How does an antibody grip a surface where long, positively charged side chains surround a small hydrophobic patch? It has to cover the greasy part without stranding charges away from water or a partner. That is the problem posed by this site on a Thoeris anti-defense 2-like domain-containing protein from Eubacterium.

The target sequence: MNIQEATKASIETGKLMVRKDDPFNRKGISEIRINPTDGPDCCVIHVVKNGKEVRRQRCWNPQAADLVSEEWILVD

The starting antibody Fv: VH: QVQLQESGPGLVKPSETLSLTCAVSGYPILKLLLLGWIRQPPGKGLEWIGSILFRRSTSYNPSLKSRVTISVDTSKNQFSLKLSSVTAADTAVYYCAGDDFEDDTKWNWGQGTLVTVSS VL: QSVLTQPPSVSAAPGQKVTISCSGSSSDSFRFYVSWYQQLPGTAPKLLIYDDNKRDSGIPDRFSGSKSGTSATLGITGLQTGDEADYYCGTYADDNAMVFGGGTKLEIK

In silico complex, binder last:
């Protein structure tokens, strides 16, 4: 999915967005999950390692690669 | 293993800007999860100054936020701290730290550098 | 501001065991992993425990960590005179902020 499709699906399902081609994302080990909120927290970054959330950050600043990617998926 | 080393002036005059650099070796700086600065005034505890998450977001200690800037120079594999308008209360050992890509949530510290704010 | 509370000091004899507590003010205080650091005088903090209960490389198994509710604990058994140091707990809060306890001085008598 592109970012628009993923954002809409995330809002509808409550699932978080992951860009599969993010250099930090290592299958089954680590990933950056985005919660695209409508509130003053903006998009919230959740850093997950080994299935556990290890960091949380408000106000995600996307890079150009995030905006143009078609490799967005939803995760629980 | 990622290695971190602080450098900069050990003496800064009041009202001036404290400026430190952290050299990162053993890993590309862009592959670190977090880059950050911590300080410890003599005889006191540890105080977080601020951090950068993957160059995606920057957060600062609210008590310092108006005076602090953290930046990254990827071409030199370095990151820096600037703390403006310093006073004697800013005298401390300053540590840089990084969370490497291999060891989850493990924070690697530099050796620390003492910065004294004095006339 | 998040606060982690540690006792200012603890003491025990060589060969004994000690626990050092780290208490948060709310249930959210330990949402993320806890680390423990040893600091000898004039040196940088040394990582002992990360991810609540994992020992760093080269740390002997007489050091242990645990977390339950709003409390985290560092355990040290078989105390040696070289264990006399300041001990800090640390964790993360929201917005990737680092939070440290005030430190505990371990005295070996």
């Amino acid at each position: 999915m592109n970012i628009q499709e993923a954002t809409k699906a995330s809002i509808e399902t409550g699932k978080l967005m992951v860009r599969k081609d993010d250099p930090f994302n290592r299958k089954g080990i680590s990933e950056i999950r985005i919660n695209p909120t409508d509130g003053p927290d903006c998009c919230v970054i959740h850093v997950v390692k080994n299935g556990k959330e290890v960091r949380r950050q408000r106000c995600w600043n996307p890079q150009a690669a995030d905006l143009v990617s078609e490799e967005w998926i939803l995760v629980d | 293993q990622v290695q971190l080393q602080e450098s900069g002036p050990g003496l800064v005059k009041p009202s001036e800007t404290l400026s430190l650099t952290c050299a990162v070796s053993g890993y590309p700086i862009l592959k670190l999860l977090l880059l950050g600065w911590i300080r410890q005034p003599p005889g006191k505890g540890l105080e977080w100054i601020g951090s950068i998450l993957f160059r995606r977001s920057t957060s600062y200690n609210p008590s310092l936020k108006s005076r602090v800037t953290i930046s990254v120079d990827t071409s030199k594999n370095q990151f820096s701290l600037k703390l403006s308008s310093v006073t004697a209360a800013d005298t401390a050992v300053y540590y840089c730290a990084g969370d490497d890509f291999e060891d989850d949530t493990k924070w690697n510290w530099g050796q620390g550098t003492l910065v004294t704010v004095s006339s | 501001q998040s606060v982690l509370t540690q006792p200012p000091s603890v003491s025990a004899a060589p060969g004994q065991k000690v626990t050092i507590s780290c208490s948060g003010s709310s249930s959210d205080s330990f949402r993320f992993y806890v680390s423990w650091y040893q600091q000898l005088p004039g040196t940088a903090p040394k990582l002992l425990i990360y991810d609540d209960n994992k020992r760093d490389s080269g740390i002997p198994d007489r050091f242990s960590g645990s977390k339950s509710g709003t409390s985290a604990t560092l355990g040290i058994t078989g105390l040696q005179t070289g264990d006399e140091a300041d001990y800090y707990c640390g964790t993360y809060a929201d917005d990737n902020a680092m939070v440290f306890g005030g430190g505990t001085k371990l005295e070996i008598k």

Every structure and binding effect here is a model's prediction, plausible perhaps, but never measured. Numbering runs sequentially along each chain, and antibody residues are marked heavy-chain or light-chain. Each variant is built on and compared with the baseline, the best design so far.

Heavy-chain F101, in CDR-H3, rests against target F24 and R26. What does F101L do? Predicted affinity hardly moves, and the baseline stays. Leucine keeps target F24, trades R26 for R55 and makes a backbone hydrogen bond to K49, so the ring appears dispensable.

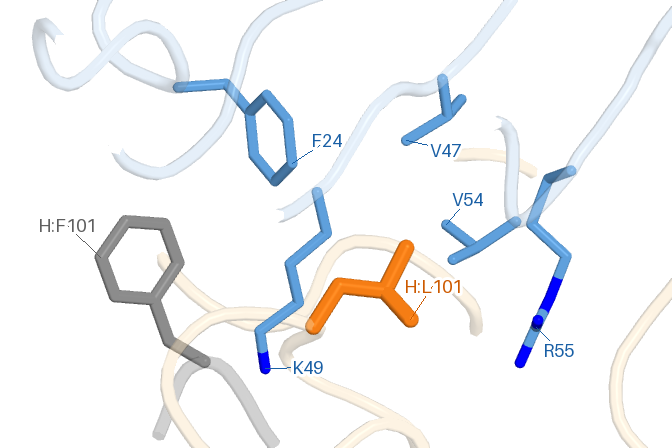
Heavy-chain F101L near target F24, K49 and R55, with the old binder laid onto the new pose, the old side chain gray, the new one orange and target residues blue. Each close-up shows one of several predicted models, with close polar atoms joined by dashes; only those that persist from model to model count as bonds in the text.

Heavy-chain L33, in CDR-H1, touches the hydrophobic target residues F24 and V47. What if L33A trims it? The variant ranks about the same and is set aside. Alanine still reaches target F24, suggesting that the lost V47 contact contributes little.

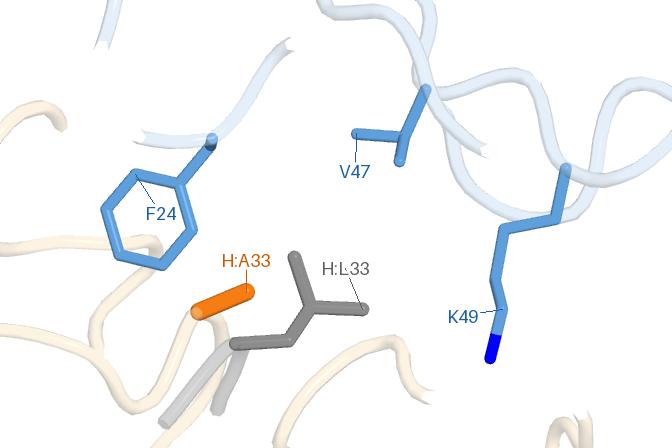
Heavy-chain L33A beside target F24 and V47.

Heavy-chain T58 only grazes target Q57, as light-chain D94 does target R56. How does heavy-chain T58V fare with light-chain D94E? The predicted effect is neutral, and neither is kept. Valine makes no lasting contact, while glutamate forms a salt bridge with target R56. That bridge may barely repay the cost of restraining two flexible, hydrated side chains.

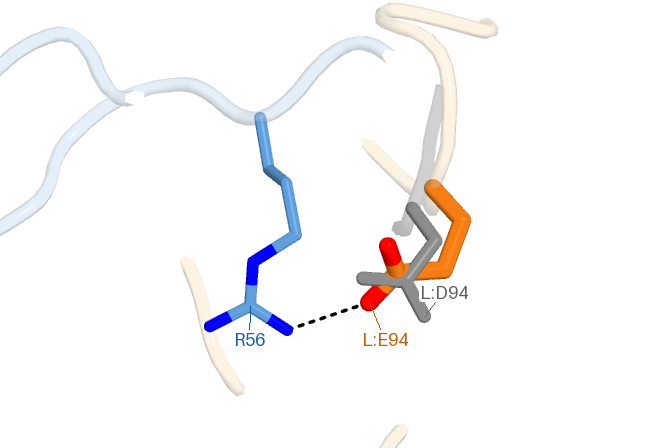
Light-chain D94E beside target R56.

Heavy-chain D104 forms a salt bridge with target K49. What happens when D104Y removes the charge? Predicted affinity is essentially unchanged, so aspartate stays. Tyrosine makes a backbone hydrogen bond to target R55. The light chain loses contacts with target R56, but light-chain K67 also escapes the like charge of target K52, so gains and losses may cancel.

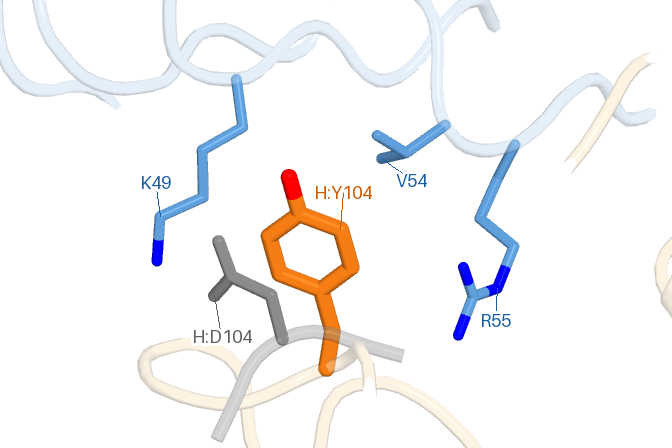
Heavy-chain D104Y near target K49, V54 and R55, with the old binder laid onto the new pose.

And what of heavy-chain D99W, which replaces an aspartate paired with target R55? It ranks level with the baseline and is not adopted. Tryptophan lies against target V47, V54 and R55, and this packing plausibly makes up for the salt bridge.

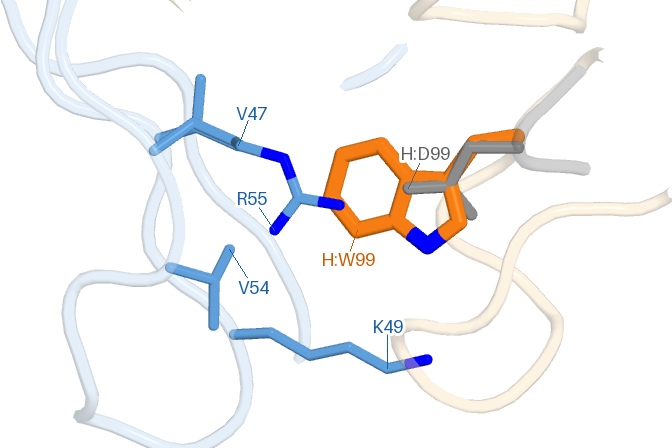
Heavy-chain D99W among target V47, V54 and R55.

Light-chain F32 lies along target E53, V54 and R55, while light-chain Y92 leans on and hydrogen-bonds to that same arginine. What follows from F32L/Y92L? Predicted affinity decreases sharply, and the pair is dropped. The variant cannot be placed reliably on the target. Flat rings may suit this strand better than branched leucines, though the two substitutions cannot be separated here.

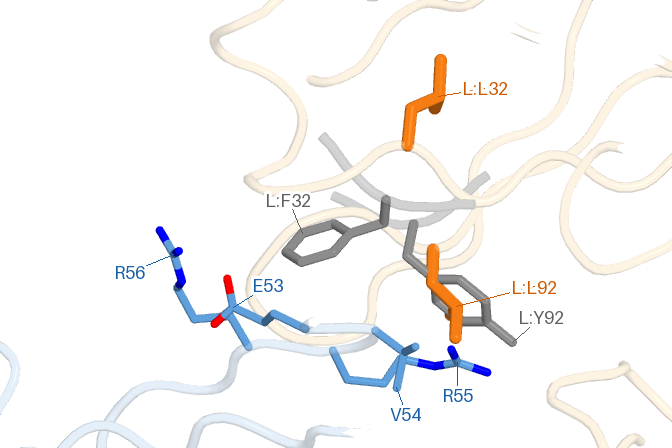
Light-chain F32L/Y92L, laid onto the earlier pose, beside target E53 through R56.

Suppose light-chain F32L comes instead with light-chain D94K, at the aspartate that brushes target R56. What then? This is a far poorer predicted binder, again with no trustworthy pose, and it is discarded. The shared loss of phenylalanine is suspect, although lysine could also repel the target's arginines.

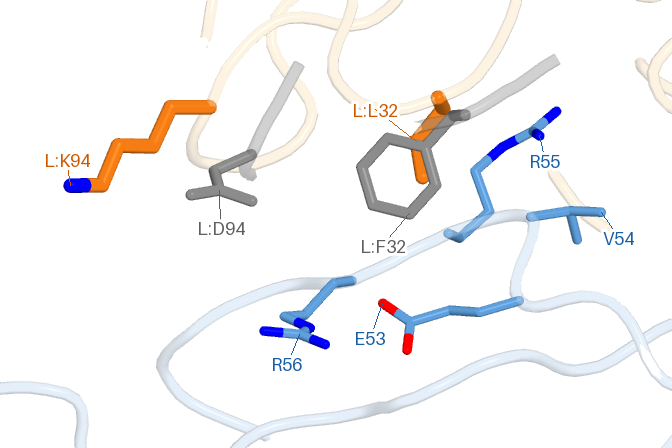
Light-chain F32L/D94K near target E53 through R56.

Light-chain N96 touches and hydrogen-bonds to target R55, and pairs backbone to backbone with target R56. How does light-chain N96Q do alongside heavy-chain D104Y, which removes the bridge to target K49? The variant ranks worse and is left behind. Tyrosine contacts target K49, V54 and R55, but glutamine holds nothing steadily, and light-chain Y33 loses its packing. Since the tyrosine alone is neutral, the longer amide is the likelier cause.

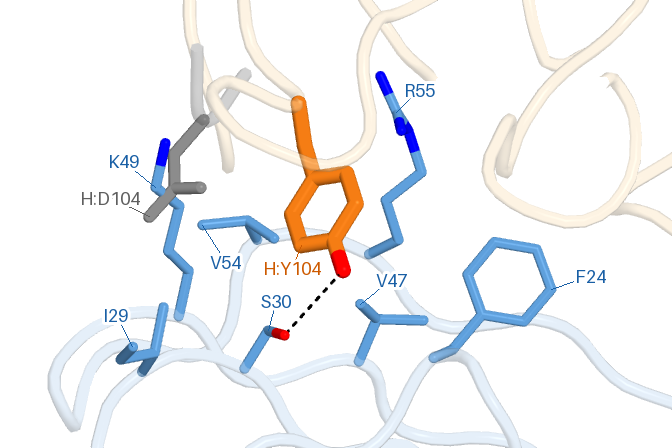
Heavy-chain D104Y with target K49, V54 and R55.

Heavy-chain K31 has no stable partner, and heavy-chain S57 touches and hydrogen-bonds to target Q57. What would you expect of K31L/S57N? Predicted affinity increases, and this becomes the baseline. Leucine meets target P23 and makes a backbone hydrogen bond to K27. Asparagine settles among target I45, Q57, W60 and N61, hydrogen-bonding to the backbone of C59 and N61. Either the amide's fit or the removal of a lysine facing a basic surface could explain the gain.

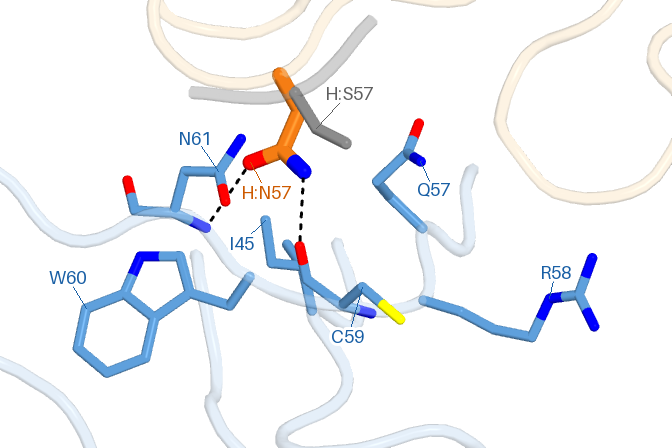
Heavy-chain S57N beside target I45 and Q57 through N61.

What if heavy-chain N57F puts a ring in place of that backbone-bonded amide, next to target W60? The predicted effect is negative, so asparagine remains. Phenylalanine touches target I45, W60 and N61, but its side chain cannot make the hydrogen bonds, and heavy-chain R56 loses its salt bridge to target D22. Packing alone seems insufficient here.

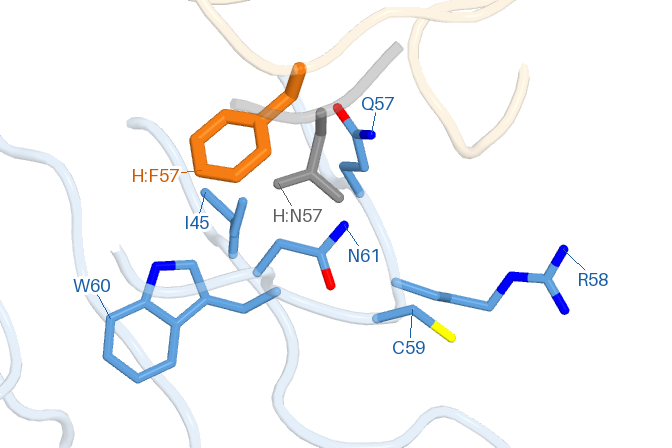
Heavy-chain N57F near target I45, W60 and N61.

How about heavy-chain N57L at the same spot, together with light-chain F32L at the ring lining target E53 through R55? The pair is expected to reduce affinity greatly and is rejected. No dependable pose emerges. Losing the amide may contribute, but every variant carrying light-chain F32L has lost its pose, which implicates that substitution without isolating it.

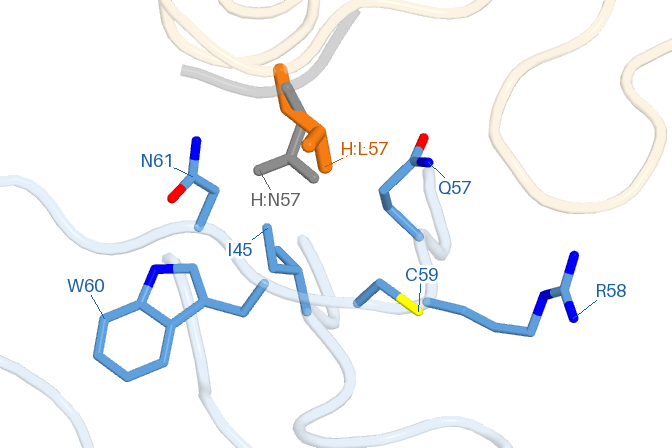
Heavy-chain N57L beside target I45 and Q57 through N61.

Heavy-chain L30 makes no persistent contact, while heavy-chain F54 sits against target F24 and I32. Where does L30S/F54V lead? It gives a better predicted binder, and both substitutions carry forward. Serine also finds no partner, and valine keeps only target F24. The contacts do not explain the gain, though reduced bulk may let the loops settle.

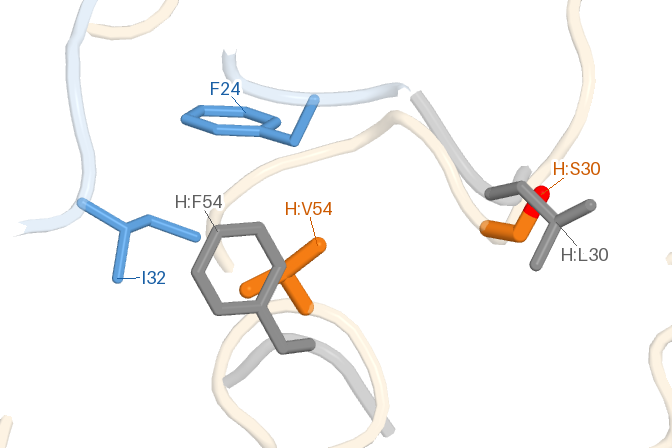
Heavy-chain L30S/F54V with target F24 and I32.

Heavy-chain L53 nestles against target I45 and Q57. What does L53Y bring? Predicted affinity decreases steeply, and leucine is retained. Tyrosine touches the same residues, but heavy-chain L31 leaves target P23 and the light chain loses packing on target R55 and R56. Despite some new contacts elsewhere, the larger side chain probably shifts the interface unfavorably.

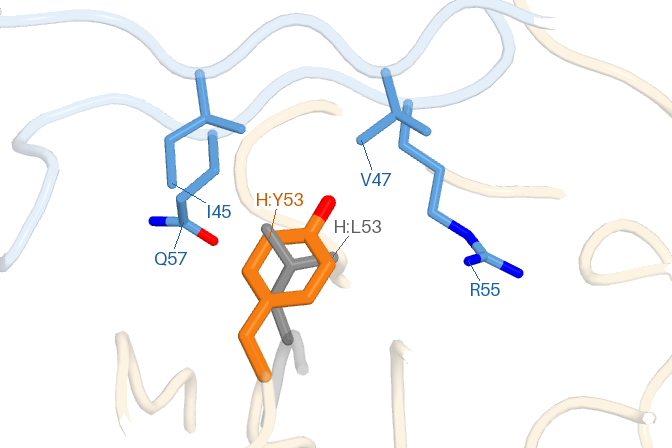
Heavy-chain L53Y among target I45, V47, R55 and Q57.

Heavy-chain V54 now touches target F24. How does the smaller, polar V54S compare? It ranks about equally, and valine stays. Serine merely skims target I32 and Q63, while nearby antibody residues pick up contacts. Hydrophobic packing from this position appears optional.

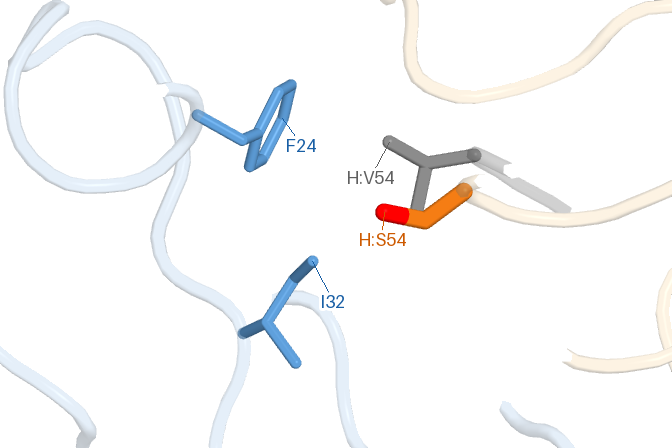
Heavy-chain V54S near target F24 and I32.

Back at the leucine against target I45 and Q57, what does heavy-chain L53F do? It ranks worse and is not kept. Phenylalanine preserves the local contacts, but light-chain packing on target R55 and R56 is lost again. Both rings thus point to a problem of size or shape, which tyrosine's hydroxyl may aggravate.

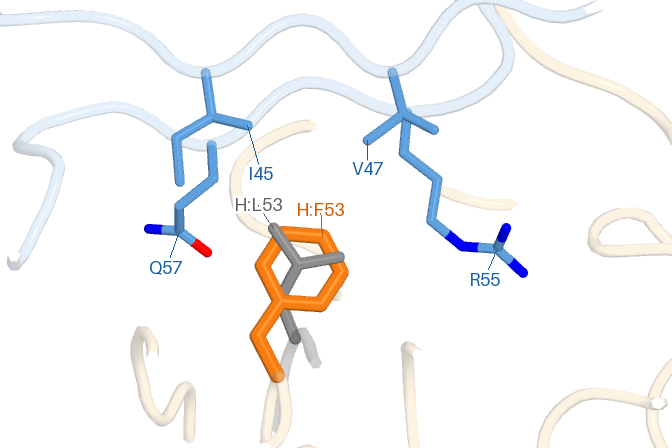
Heavy-chain L53F among target I45, V47, R55 and Q57.

Heavy-chain E102 has only a glancing contact with target I29 in this baseline. What comes of shortening it with E102D? The substitution is expected to enhance affinity and joins the baseline. Aspartate still scarcely reaches target I29, while heavy-chain L53 gains contact with target R55. Nothing local accounts for the result, but the shorter acid may favor a different loop shape.

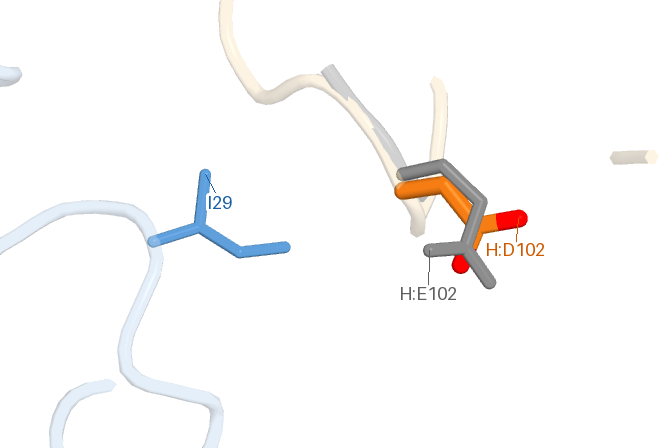
Heavy-chain E102D beside target I29.

Heavy-chain L34 brushes target R55, and heavy-chain D99 forms a salt bridge with it. What happens when L34W/D99E enlarges both? Predicted affinity decreases, so the baseline stands. Both positions keep their contacts, but heavy-chain L31 and F101 let go of target K27 as other contacts form. The added bulk may displace the loops, though neither substitution can be singled out.

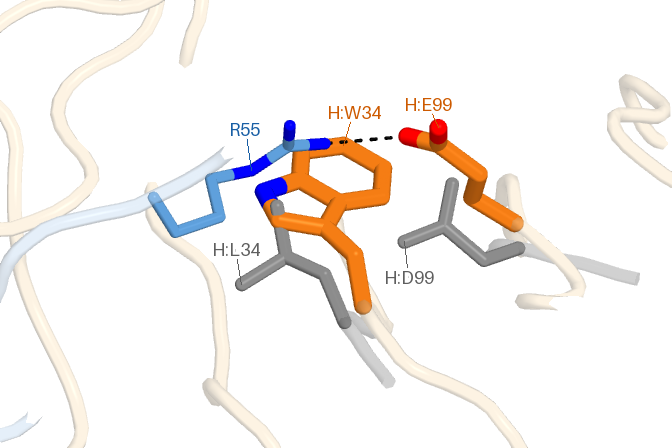
Heavy-chain L34W/D99E around target R55.

The best design overall carries heavy-chain L30S/K31L/F54V/S57N/E102D. It ranks far better than the start, and its interface is predicted with confidence.

Its sequence: VH: QVQLQESGPGLVKPSETLSLTCAVSGYPISLLLLLGWIRQPPGKGLEWIGSILVRRNTSYNPSLKSRVTISVDTSKNQFSLKLSSVTAADTAVYYCAGDDFDDDTKWNWGQGTLVTVSS VL: QSVLTQPPSVSAAPGQKVTISCSGSSSDSFRFYVSWYQQLPGTAPKLLIYDDNKRDSGIPDRFSGSKSGTSATLGITGLQTGDEADYYCGTYADDNAMVFGGGTKLEIK

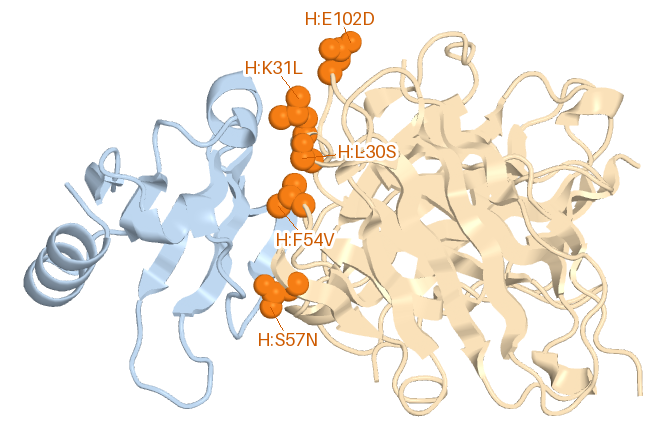
The final complex, with the target pale blue, the antibody pale orange and side chains that differ from the start as orange spheres.

So what does this target want? The predictions favor keeping aromatic light-chain F32, Y33 and Y92 along the target strand from K52 to R55, with the short amide of light-chain N96 nearby. They favor leucine at heavy-chain 53 against target I45, and asparagine at heavy-chain 57 to bond with the target backbone. In the best model, heavy-chain L31, L33 and V54 cover target P23 and F24, although the latter two antibody positions tolerate smaller residues.

Acids meet the basic rim: heavy-chain D99, D103 and D104 pair with target R55, K49 and K27, and light-chain D94 and D95 with target R56 and R58. Not every bridge seems essential, since heavy-chain D99 and D104 each accept an aromatic replacement in the starting design. At heavy-chain 102, aspartate is preferred to glutamate. The predictions argue against rings at heavy-chain 53 or 57, against enlarging heavy-chain 34 and 99 together and, on the evidence of paired substitutions, against lengthening light-chain N96 or trading light-chain F32 for leucine.